Scientist: A lone tryptophan sits on a strand at the binding site of this bacterial BFN domain-containing protein.

The target is: MKEFKILSLMLVPNSGQYVVFLEEVDGARMVPIWIGVYEGNAILLQLQGEVMPRPMTHDLMINLTRVLGVEIERVVVNDLVDNTYYAVIEATFEGQHLSIDARPSDSMALAVRAGVPIYVHERVLEKGVAVLKPITEDELSSFKEELKKMRPEDFFRERGEEGGAAGETEA

The starting minibinder is: MSEEFIRLLGQIRELIREIRRREPGLNERQLRRYRDMALRIAAEVIYRGEVSPRIIEVLRMLAELLRELLEEVRRRQRRRRQ

This is the structural model for those sequences.
Amino acid sequence: MKEFKILSLMLVPNSGQYVVFLEEVDGARMVPIWIGVYEGNAILLQLQGEVMPRPMTHDLMINLTRVLGVEIERVVVNDLVDNTYYAVIEATFEGQHLSIDARPSDSMALAVRAGVPIYVHERVLEKGVAVLKPITEDELSSFKEELKKMRPEDFFRERGEEGGAAGETEA
Amino acid sequence: MSEEFIRLLGQIRELIREIRRREPGLNERQLRRYRDMALRIAAEVIYRGEVSPRIIEVLRMLAELLRELLEEVRRRQRRRRQ
Repeated sequence: MKEFKILSLMLVPNSGQYVVFLEEVDGARMVPIWIGVYEGNAILLQLQGEVMPRPMTHDLMINLTRVLGVEIERVVVNDLVDNTYYAVIEATFEGQHLSIDARPSDSMALAVRAGVPIYVHERVLEKGVAVLKPITEDELSSFKEELKKMRPEDFFRERGEEGGAAGETEA
Repeated sequence: MSEEFIRLLGQIRELIREIRRREPGLNERQLRRYRDMALRIAAEVIYRGEVSPRIIEVLRMLAELLRELLEEVRRRQRRRRQ
């Protein structure tokens, strides 16, 4: 599995969602994950260093782990099934390894609060669309010319063959 | 970041989702390629920290094409009911 960092969160107007862009540490891959607005706000508040007067949900979760002696070690976006991303929180309790199923959004909100790394499993990168590099000016120009020629009926001339599946939401 | 850029990105996502929902398997390779191109454009915007007018123009063209495709899907569904 490879380490990723949160590059950006963008609130999509009128959708009730953020898109989170994860960027590969020491690599060129980027993974977009669509998450709910409440979880996205939780991530953004922590990244911006905002201190709320009362603990928010994810702050409470961190406080609970500390009171119980559970140490979060890392989070892993570990699978992509039917365009849905899955995650696990890897933790330690009394020397025992714990693997806690979580939505990627919640796992990331906890990771930024705990100061632990975020990983993406290679099977997710292989199944999903990892954006390998930013578009170049030449590619953008070629795409524009393609779009000028395309018509709706062109999509009905053949059924496309499935490549990799990209996630659009979380489980 | 430009509000129009973010709005267009969201529109493209939703149009592709709706097309897939209404006509499963319709040229899935091309729809995936268009989504991927939109995301590569977003990556460029994120790394540059600004949105050029050309990027907005291309995203508008893509959104319009997808909107027209969705209307054609809807039109063909109506004909099948007749």

Colleague: That is the target's Trp34. The binder covers those strands and a helical stretch running to the target's Phe156. Every structure and effect here is computed, with no binding measured.

Scientist: Binder Pro24, in a loop, has no steady target contact. Does Pro24Glu make a weaker binder?

Colleague: Yes, far weaker in the prediction, so Pro24 stays. No reliable pose emerges. Contacts don't explain this; perhaps proline's rigidity holds the loop in shape.

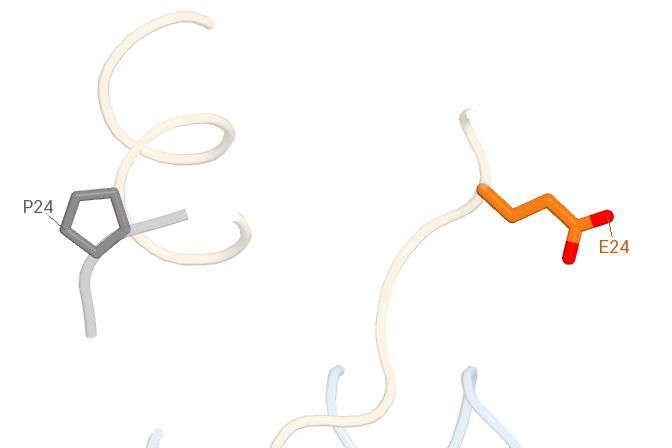
Pro24Glu overlaid on the earlier pose, with the old side chain gray and the new orange; target residues, blue in close-ups, are too distant to appear. The close-ups each come from a single predicted structure, whose polar contacts are dashed; the description keeps to bonds found in a majority of the models.

Scientist: Binder Ala43, in helix 2, rests on the target's Met30. Would Ala43Arg be a step backward?

Colleague: No, a predicted step forward, giving the best design so far. Arginine keeps that contact, and its reach probably helps: it adds a salt bridge to the target's Glu23 and a hydrogen bond to the Ala28 backbone.

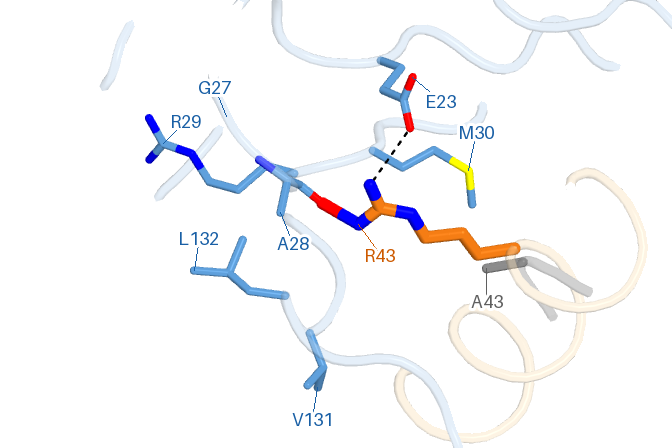
Ala43Arg with target Glu23, Ala28 and Met30.

Scientist: Next door, binder Glu44 lies against the target's Ile135. Should Glu44Ala strengthen or weaken binding?

Colleague: It is predicted to weaken it greatly, so Glu44 stays. The mutant has no dependable pose. Alanine may be too short to cover Ile135, though one contact hardly explains so much.

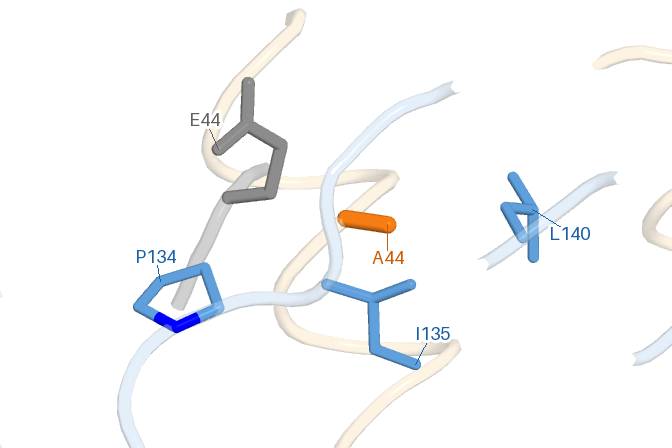
Glu44Ala with target Pro134, Ile135 and Leu140.

Scientist: Binder Ile6, in helix 1, touches the target's Met10, Val12 and Pro13, while binder Ile41 touches Ile135 and Leu140. Say whether Ile6Arg+Ile41Leu hurts or helps.

Colleague: It hurts predicted binding badly and is dropped. Arg6 loses Val12, Leu41 loses Leu140, the pose shifts, and binder Arg43 loses its Glu23 and Ala28 bonds. Either charge on a greasy patch or altered branching could be responsible.

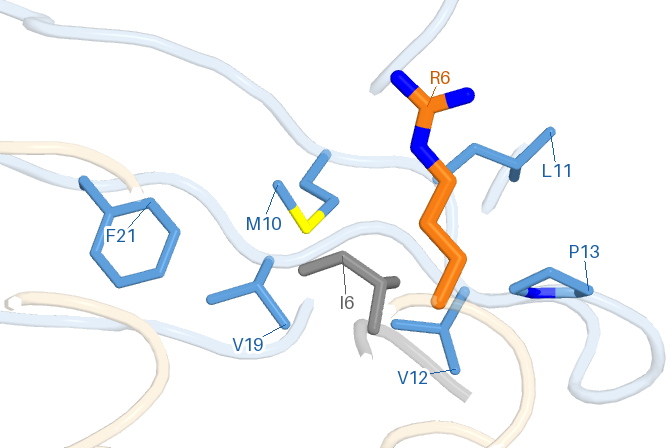
Ile6Arg with target Met10, Val12 and Pro13.

Scientist: Binder Arg43 has those two bonds and its Met30 contact. Assess whether Arg43Leu damages binding.

Colleague: It does; modelled binding suffers, so arginine stays. Leucine nestles against the target's Phe21, Met30 and Leu132 through Pro134, but makes neither polar bond. Extra nonpolar bulk apparently suits this spot less well.

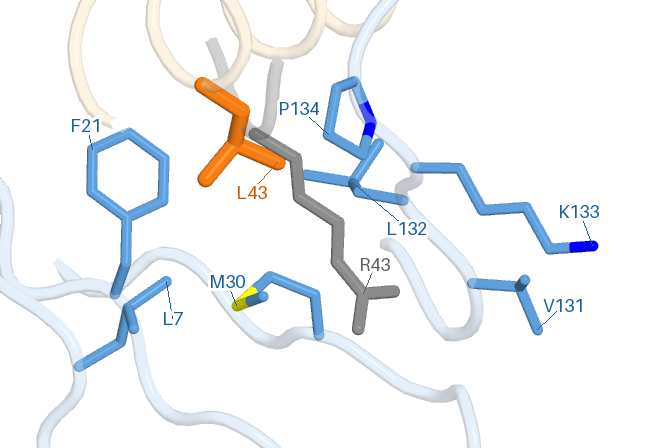
Arg43Leu with target Phe21, Met30, Leu132 and Pro134.

Scientist: Binder Arg17 grazes the target's Asn83, and binder Leu39 sits on Pro32. Does Arg17Tyr+Leu39Tyr make a weaker binder?

Colleague: Stronger, in fact, by prediction, and both mutations join the best design so far. Tyr17 lies against the target's Asp82 and Asn83, Tyr39 keeps Pro32, and binder Tyr34 gains a hydrogen bond to Glu146. Broad rings may fit better, but neither can be credited alone.

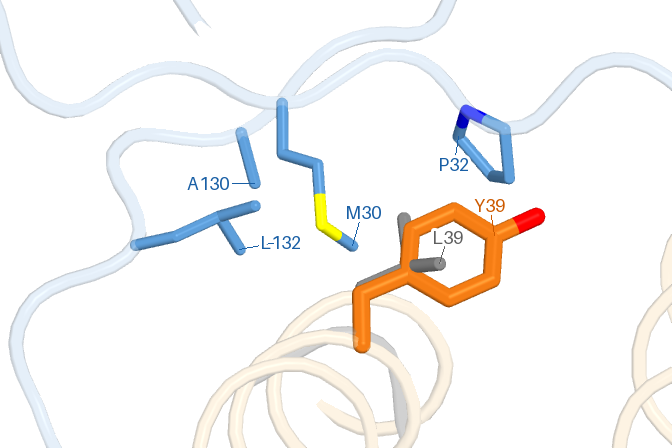
Leu39Tyr with target Met30, Pro32 and Leu132.

Scientist: Binder Tyr47 touches the target's Leu7 and hydrogen-bonds to its Glu23; binder Arg76, in helix 3, meets Phe156. Would Tyr47Glu+Arg76Trp be a step backward?

Colleague: More like standing still, by prediction, so neither is kept. Glu47 trades those partners for the target's Pro134, while Trp76 stays on Phe156. The Glu23 bond looks dispensable, unless opposing effects cancel.

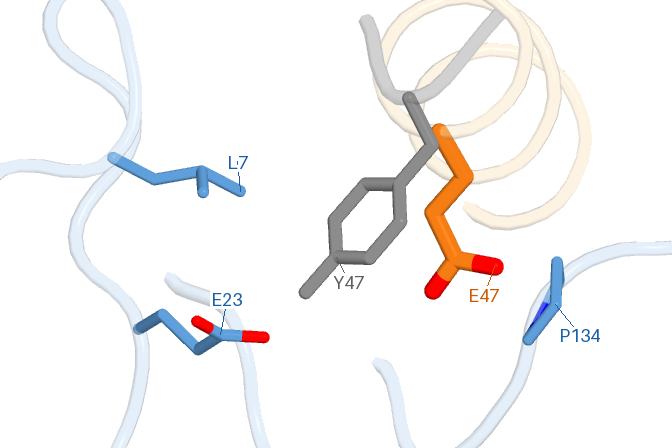
Tyr47Glu with target Leu7, Glu23 and Pro134.

Scientist: Binder Arg35 lies against the target's Gly128, hydrogen-bonding to its backbone. Should Arg35Glu strengthen or weaken binding?

Colleague: It is predicted to strengthen it, making this the best design so far. Glu35 settles on the target's Val129, binder Arg32 takes over the Gly128 bond, and binder Tyr39 reaches Phe21. Removing one positive charge from an arginine-rich helix may let its neighbours sit better.

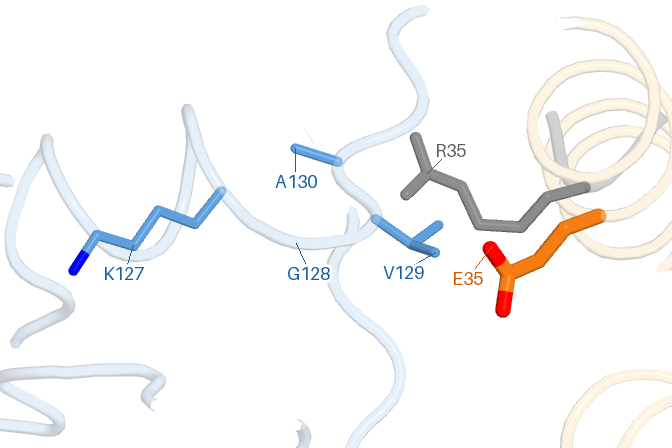
Arg35Glu with target Lys127, Gly128 and Val129.

Scientist: Binder Tyr34 fits against the target's Phe143, Leu147 and Phe155. Say whether Tyr34Asp hurts or helps.

Colleague: Neither, in the prediction, and tyrosine stays. Aspartate gives up that packing and sits near the like-charged target Glu146. The contacts don't explain this tolerance, though helix 3 may cover the patch well enough.

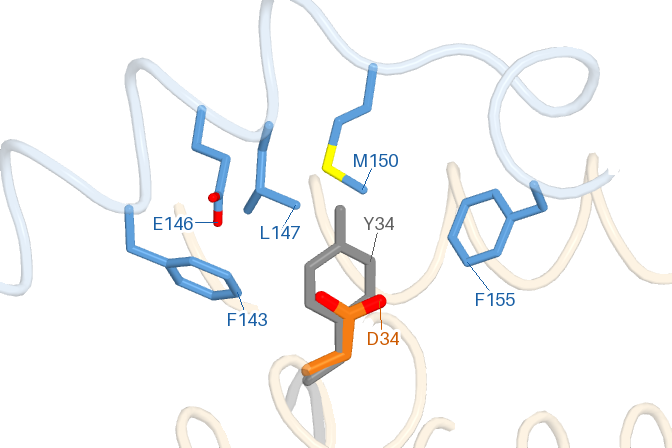
Tyr34Asp with target Phe143, Glu146, Leu147 and Phe155.

Scientist: Binder Ile6 still touches the target's Met10, Val12 and Pro13. Assess whether Ile6Leu damages binding.

Colleague: It doesn't; predicted binding is stable, and isoleucine stays. Leucine keeps Met10 and Pro13 but misses Val12. That suggests losing Val12 was not in itself what sank Ile6Arg+Ile41Leu.

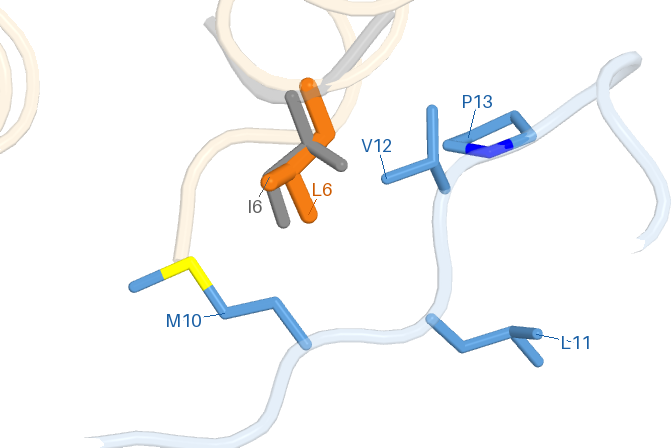
Ile6Leu with target Met10, Val12 and Pro13.

Scientist: Binder Arg43 now bridges to the target's Glu23, bonds to the backbones of Ala28, Val131 and Leu132, and touches Met30, Lys133 and Pro134. Does Arg43Ala make a weaker binder?

Colleague: Not weaker, just equivalent as modelled, and arginine stays. Alanine touches only Met30 and Pro134. Arginine helped earlier, so perhaps the mutations adopted since make its bonds redundant.

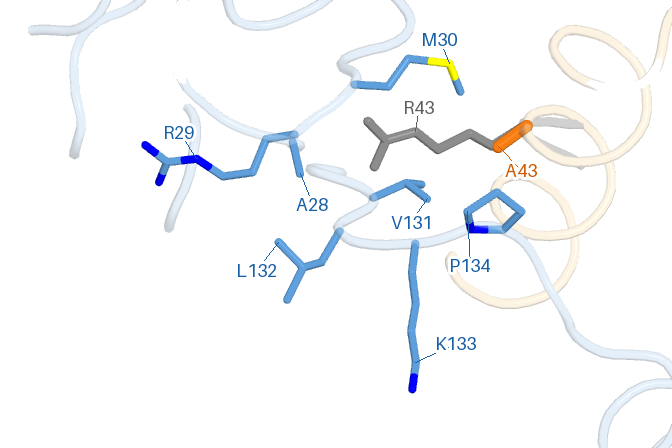
Arg43Ala with target Ala28, Met30, Val131, Leu132 and Pro134.

Scientist: Binder Glu50, in a loop, has no lasting target contact, while binder Val58 meets the target's Leu140, Phe143 and Lys144. Would Glu50Arg+Val58Thr be a step backward?

Colleague: No, predicted binding holds level, and neither is adopted. Arg50 finds no steady partner either. Thr58 keeps all of valine's, probably because it has nearly the same branched shape.

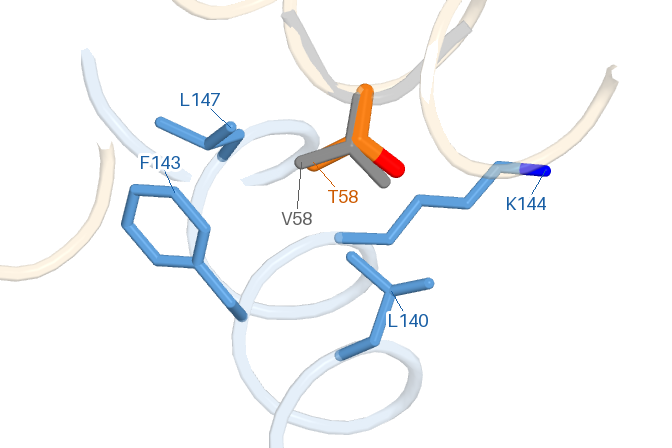
Val58Thr with target Leu140, Phe143 and Lys144.

Scientist: Binder Arg40 touches the target's Val131, Lys133 and Ile135, bonds to the backbone from Lys133 to Ile135, and bridges to Glu139. Should Arg40Glu strengthen or weaken binding?

Colleague: Neither; predicted binding stays about the same, and Arg40 remains. Glutamate keeps Val131 and Ile135, including the backbone-to-backbone hydrogen bond, which needs no particular side chain. Arginine had a like charge nearby in Lys133 and glutamate has one in Glu139, so perhaps neither is ideal.

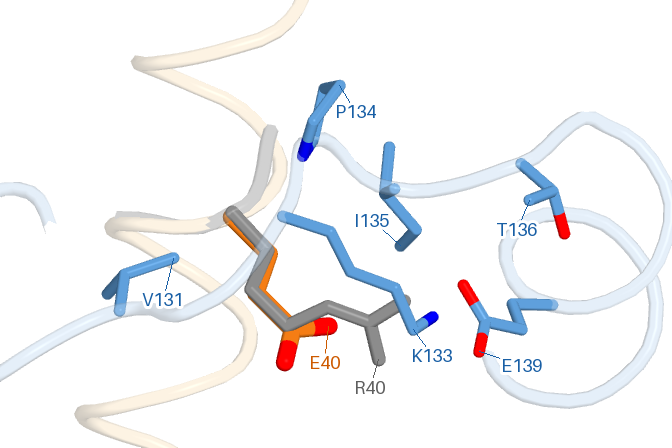
Arg40Glu with target Val131, Lys133, Ile135 and Glu139.

Scientist: The binder's own Glu23 makes no steady target contact, and its Arg32 bonds to the target's Gly128 backbone. Say whether Glu23Ala+Arg32Gln hurts or helps.

Colleague: Neither, by prediction, so both are left out. Neither new residue holds on to the target. The Gly128 bond therefore seems optional, and an unlikely sole reason for the gain from Arg35Glu.

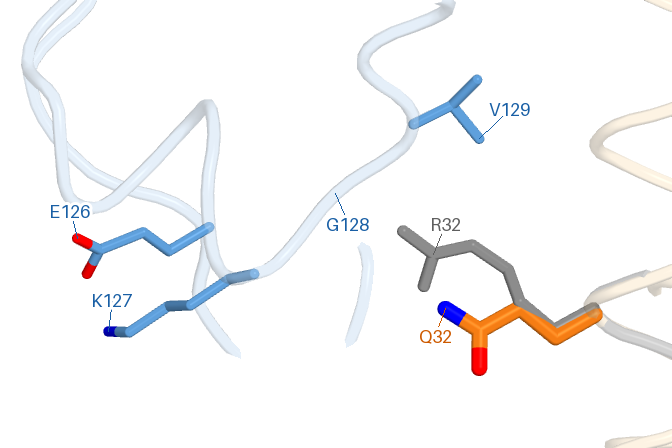
Arg32Gln with target Lys127, Gly128 and Val129.

Scientist: Binder Leu31 leans on the target's Phe155. Assess whether Leu31Glu damages binding.

Colleague: It doesn't; computed binding is steady, and leucine stays. Glutamate only brushes the ring, but binder Leu26 now meets it, possibly making up the difference.

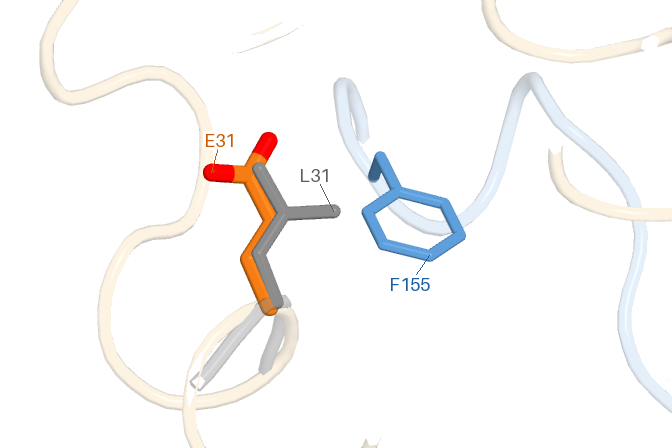
Leu31Glu with target Phe155.

Scientist: Binder Tyr39 now touches the target's Phe21, Pro32, Trp34 and Val129, and hydrogen-bonds to Trp34. Binder Ile6 still covers Met10, Val12 and Pro13. Does Ile6Glu+Tyr39Leu make a weaker binder?

Colleague: Yes, far weaker in the prediction, so both are dropped. Glu6 retains only Pro13, and Leu39 only Phe21 and Pro32. Both mutants with a charge at binder position 6 fare badly, but each has a second mutation, and losing the Trp34 bond could matter here.

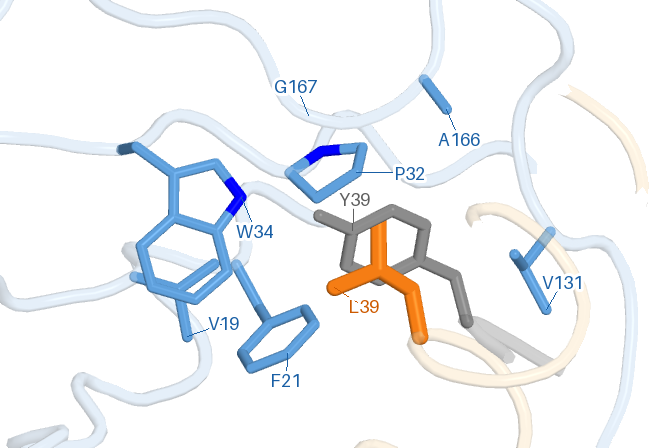
Tyr39Leu with target Phe21, Pro32 and Trp34.

Scientist: Which design is best overall?

Colleague: The one carrying Arg17Tyr+Arg35Glu+Leu39Tyr+Ala43Arg. It is predicted to bind far better than the start, with a confidently modelled interface.

Its sequence is: MSEEFIRLLGQIRELIYEIRRREPGLNERQLRRYEDMAYRIAREVIYRGEVSPRIIEVLRMLAELLRELLEEVRRRQRRRRQ

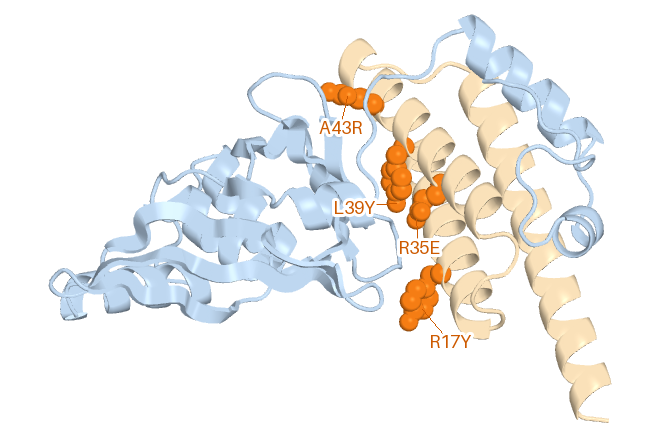
The final complex, target pale blue and binder pale orange, with side chains changed from the start as orange spheres.

Scientist: So what does this target want from a binder?

Colleague: The predictions favor nonpolar cover on both parts of the site. On the strand side, that means isoleucine or leucine at binder position 6 over the target's Met10 and Pro13, and probably tyrosine at 39 beside Phe21, Pro32 and Trp34, adopted together with Tyr17. On the helical side, binder Met37, Ile41, Val58, Met61, Leu62, Leu65 and Leu69 cover the surface from the target's Ile135 to Phe156, though most go untested.

They also favor glutamate at binder position 35 and arginine at 43, although alanine serves there once the other gains are in place. Binder positions 31, 34 and 40 each tolerate an acidic residue, so a well-connected side chain need not be essential. Avoid glutamate in place of binder Pro24, alanine at 44, leucine at 43 and, less certainly, a charge at 6.